The target is CorC, a magnesium and cobalt efflux protein from Pseudomonadota. Its binding site is largely helical, with nonpolar side chains bordered by charged residues and loops. An 80-residue minibinder meets it mainly through its first, third and fourth helices.

Target sequence: MKLFDKKVWQEFFAAPINNRKDLFEVIKKAANSNVFDKDSLPLIEAVLQFGDMRAKDILLPRHEVDIIDLNNPIEDIIRLIIDTGHSRFPVIDGDVNDIVGIFHSKDIVGYIANPEEFDLRSLLRQPMFIPDMKPLDSLLYEMRVKHSHMAIVVDEFTNISGIVTLEMIVEQIVGEIDDEHDSIDGEHSIVELSNGVFRIKGHCGLEQFNNMSGLFWSDNKVESVGGFVAKKLGRIPQTNEKLLLEGCQVEIVNADSRKINTLVIHVVS

Starting binder: MPETRREIIREVIEIFDELSELVDREAPPEEVEAVARRRRPRSLRKRFAVLGLMMESIPEDNPYFREYLEVLFRVFFGDN

Every structure and binding effect described here is predicted by computation, not measured. Each round mutates the template, the best design so far, and is compared with it.

## Round 1: position 17

D17->W, in the binder's first helix, ranks about level with the template. The aspartate hydrogen-bonds to target H149. Tryptophan keeps a bond to that histidine and also lies against M143, R144, H147 and L166, yet the broader contact brings no predicted advantage. D17 stays.

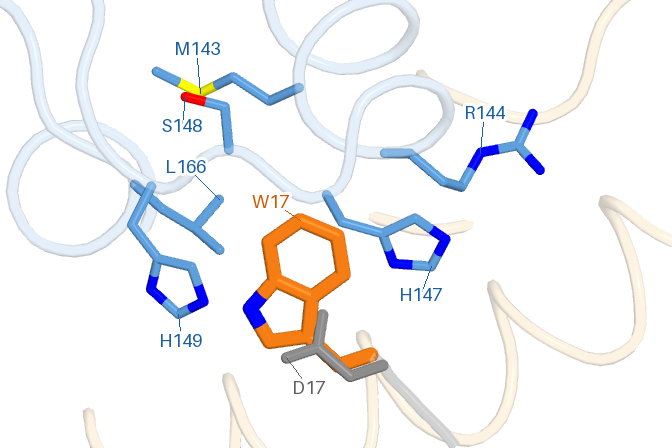
Binder D17->W near target M143, R144, H147, H149 and L166, with the old side chain gray, the new one orange and target residues blue. In every panel, a dashed line is a polar contact in that particular model; only those that persist from model to model count as bonds in the text.

## Round 2: positions 24 and 80

Together, D24->N and N80->W outperform the template in silico. In the first helix, D24 forms a salt bridge with target R144, which the neutral amide exchanges for hydrogen bonds to that arginine, including its backbone. At the binder's C-terminus, N80 has no lasting contact, whereas tryptophan rests against target F4, D5, K6 and W9. Either change could be responsible, and both enter the template.

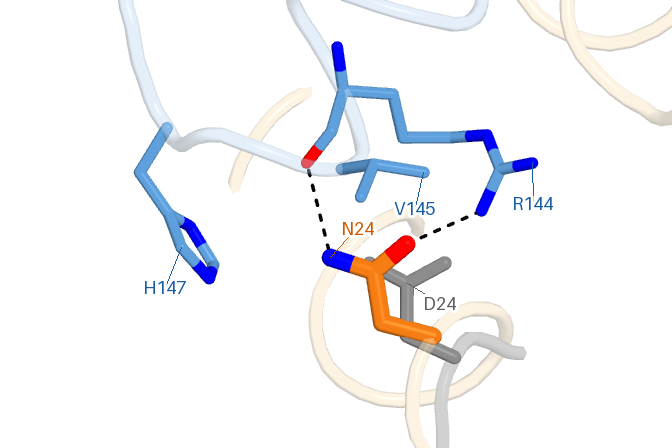
Binder D24->N beside target R144, V145 and H147.

## Round 3: position 56

E56->Y, in the third helix, is predicted to stabilize the complex. The glutamate touches target F50 and holds its negative charge close to D137. Tyrosine fits among target R20, F24, V47, F50, G51 and D137, and hydrogen-bonds to the backbone of V47, L48 and G51. Relief of charge repulsion is a plausible cause, perhaps helped by a ring that suits the nonpolar walls. Y56 is carried forward.

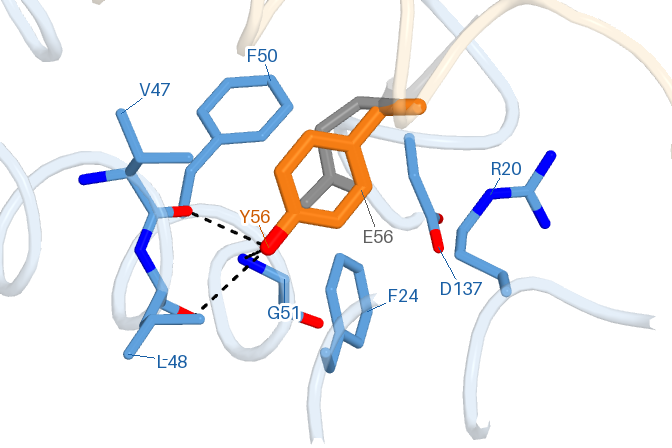
Binder Y56, from E56->Y, among target R20, F24, V47, F50, G51 and D137.

## Round 4: position 57

S57->L leaves the ranking essentially unchanged. This third-helix serine touches target L140 and R144, with a backbone hydrogen bond to the arginine. Leucine leans on Y141 and R144 but lacks that bond, and binder N24 also loses a bond to R144. Nonpolar gains may offset polar losses. The template keeps S57.

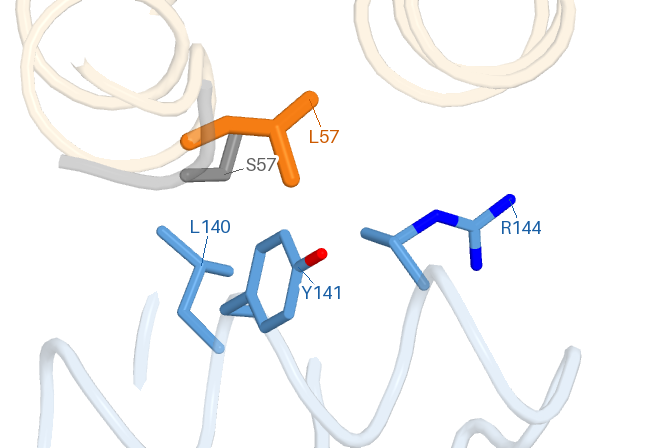
Binder S57->L next to target L140, Y141 and R144.

## Round 5: positions 8 and 74

The pair I8->E and R74->E scores below the template. In the first helix, isoleucine's contact with target V174 gives way to a carboxylate near the like-charged D182. In the fourth, position 74 leaves target W9 and forms a salt bridge with K6, while binder F77 loses a backbone hydrogen bond to target F4. Repulsion or lost contacts may outweigh the new bridge, though the two effects cannot be separated. Neither mutation is kept.

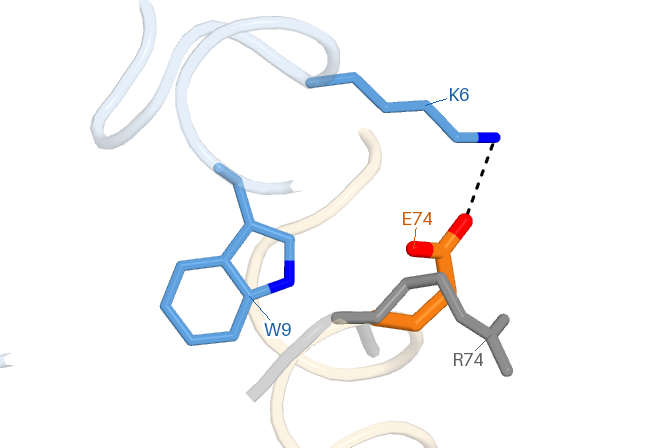
Binder R74->E near target K6 and W9.

## Round 6: position 8

With I8->T, the design ranks much like the template. The smaller, polar threonine only grazes target V174, so the isoleucine's contact appears dispensable. The previous round's decline therefore more likely reflects the charge at position 8 or the change at 74. I8 remains.

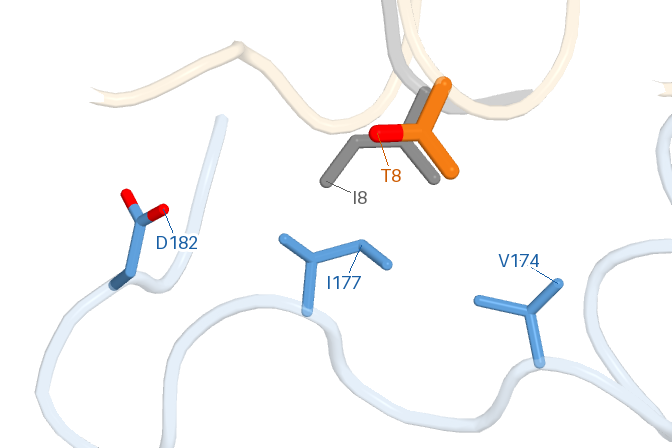
Binder I8->T with target V174, I177 and D182.

## Round 7: positions 5 and 71

R5->F with V71->F makes no appreciable difference in silico. In the first helix, R5 touches target E171, hydrogen-bonds to the backbone of G175 and pairs with D179. Phenylalanine trades the polar links for contact along E171, V174 and G175, possibly an even exchange. Position 71, in the fourth helix, has no persistent target contact in either form. The template is unchanged.

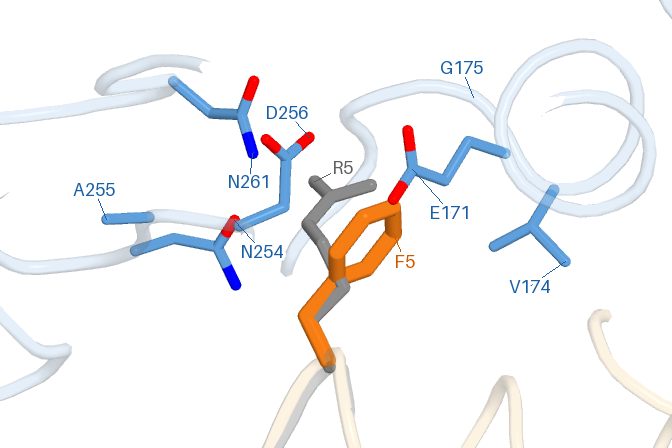
Binder R5->F with nearby target residues including E171, V174 and G175.

## Round 8: position 70

E70->D scores on a par with the template. The fourth-helix glutamate lies against target W9 and F13, while the shorter aspartate reaches only W9. The contact between this acidic side chain and F13 seems to matter little. E70 is retained.

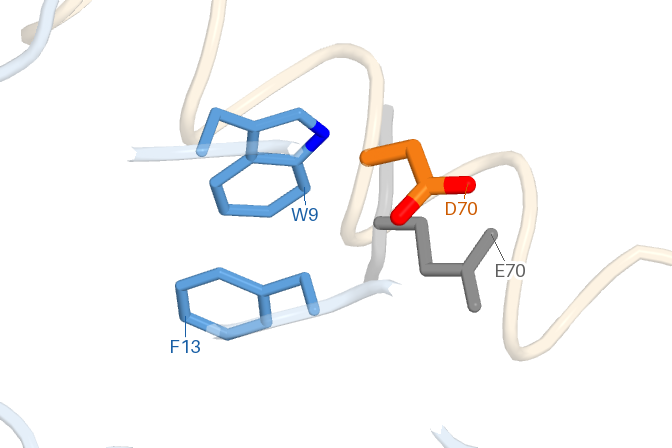
Binder E70->D beside target W9 and F13.

## Round 9: positions 44 and 48

Combined, L44->F and F48->E underperform in silico. Both lie in the third helix. F48 nestles against target F36, S40, L43 and I44, whereas glutamate hydrogen-bonds to S40 and keeps only L43 of the nonpolar partners. At position 44, phenylalanine holds on to target M1 but exchanges S40 and L43 for L3. Placing a charge on a hydrophobic patch is a likely cost, although the bulkier residue at 44 may share the blame. Both are discarded.

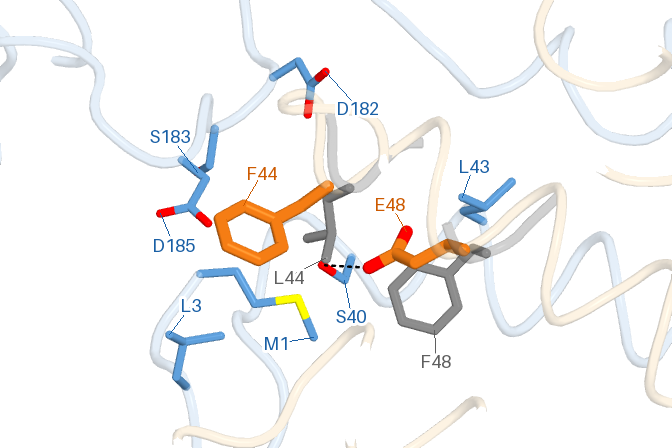
Binder L44->F and F48->E with target residues including M1, L3, S40 and L43.

## Round 10: positions 62 and 80

The design carrying N62->E and W80->N ranks better than the template. In the loop before the fourth helix, N62 makes no sustained target contact, but glutamate forms a salt bridge with target R144. Binder V23 and N24 also settle against that arginine. Restoring asparagine at 80 gives up contacts with target D5, K6 and W9, so the tryptophan is evidently not essential. The salt bridge is an appealing explanation, but it is not tested alone. Both mutations join the template.

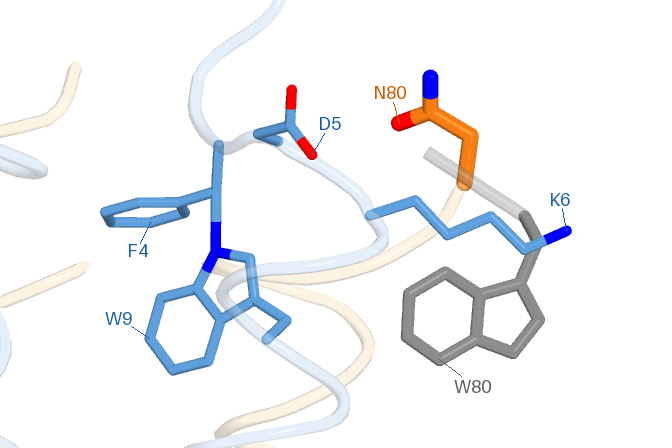
Binder W80->N near target F4, D5, K6 and W9.

## Round 11: positions 56 and 78

Y56->N and G78->Y together score about the same as the template. Asparagine retains contact with target F50 and D137 but loses the tyrosine's other partners and its hydrogen bonds. In the binder's tail, G78 just brushes target F4 and W9, while tyrosine covers F4, D5, K6 and W9. This gain may compensate for the loss at 56. Alternatively, what matters most at 56 may be the absence of negative charge, which asparagine and tyrosine share. Y56 and G78 stay.

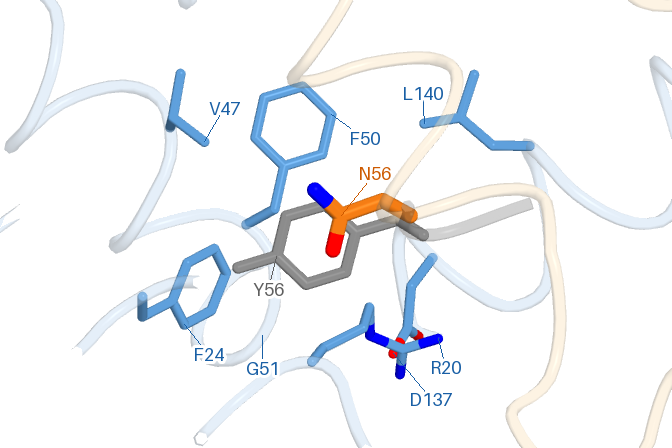
Binder Y56->N amid target R20, F24, V47, F50, G51, D137 and L140.

## Round 12: position 60

E60->S has no clear effect on predicted stability. In the loop after the third helix, E60 touches target N19 and hydrogen-bonds to the backbone of R20. Serine keeps only the N19 contact, and binder I58 also loses its bond to R20. These links appear replaceable, perhaps because binder F48 and M55 gain contacts elsewhere. The template keeps E60.

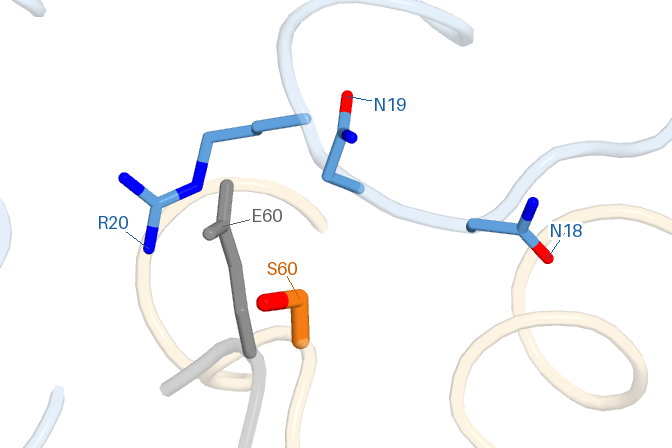
Binder E60->S alongside target N18, N19 and R20.

## Round 13: position 3

E3->P ranks neither better nor worse. Near the binder's N-terminus, neither residue engages the target consistently, which fits the indifference to proline's rigidity and lack of charge. It is not adopted.

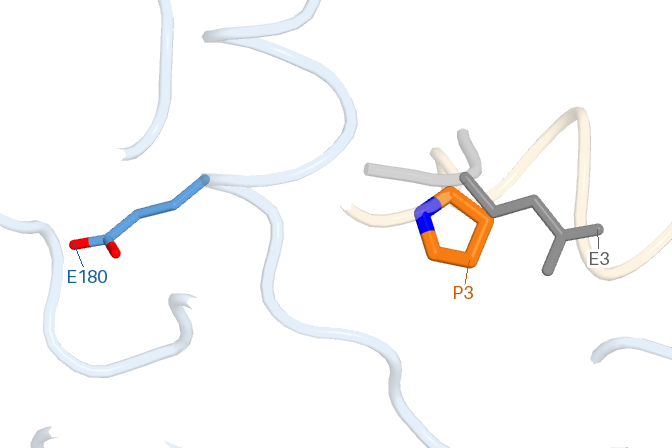
Binder E3->P with target E180.

## Round 14: position 42

R42->Y scores roughly level with the template. In the loop before the third helix, neither arginine nor tyrosine finds a stable partner on the target, so the ring has little to contribute. R42 stays.

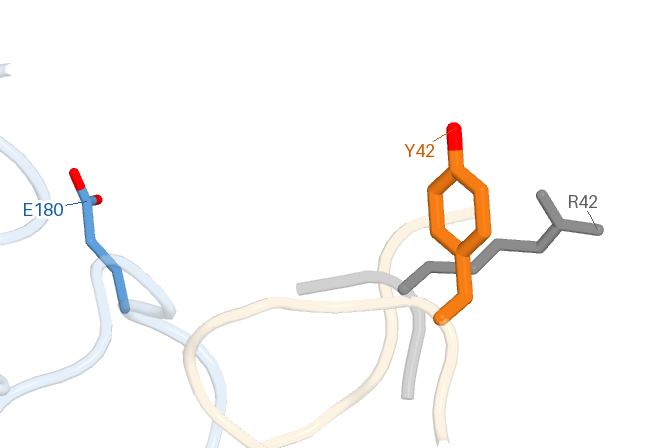
Binder R42->Y with target E180.

## The resulting design

The best design is the template from round 10, which differs from the start by D24->N, E56->Y and N62->E. It ranks far better than the starting binder, and its interface is predicted with confidence.

Final binder: MPETRREIIREVIEIFDELSELVNREAPPEEVEAVARRRRPRSLRKRFAVLGLMMYSIPEDEPYFREYLEVLFRVFFGDN

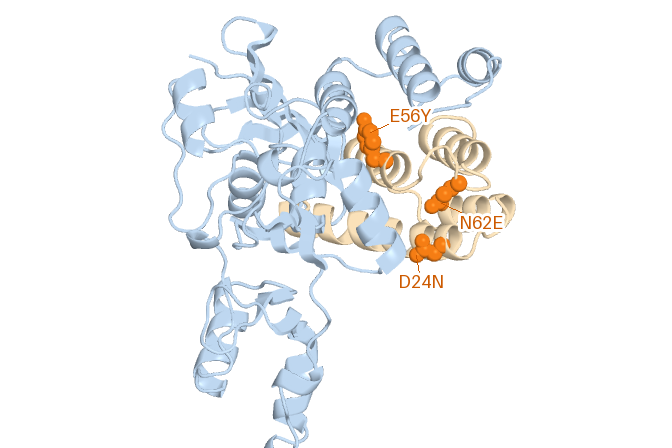
The whole final complex, with the target pale blue, the binder pale orange and side chains that differ from the start as orange spheres.

## What the target wants

The predictions favor a hydrophobic core with polar partners at its edge. Binder I9, V12, I13, F16 and L53 cover the surface around target L166 and V170. F48 meets target F36, L43 and I44, while M55, L69, F73 and F77 line the N-terminal region, including target F4, W9, F13, L23 and I27. Most of these roles are inferred from the model alone.

The clearest preference is at binder position 56, where neutral tyrosine beats glutamate beside target D137. Around target R144, the favored design offers an amide at 24 and a carboxylate at 62, each introduced alongside another mutation.

The predictions argue against acid at 56 and, less specifically, against the pairs I8->E with R74->E and L44->F with F48->E, both of which replace a nonpolar contact residue with a charge. Extra bulk at 17 or 57 brings no predicted benefit, nor do the changes tried at positions 3 and 42, which lack steady contact with the target.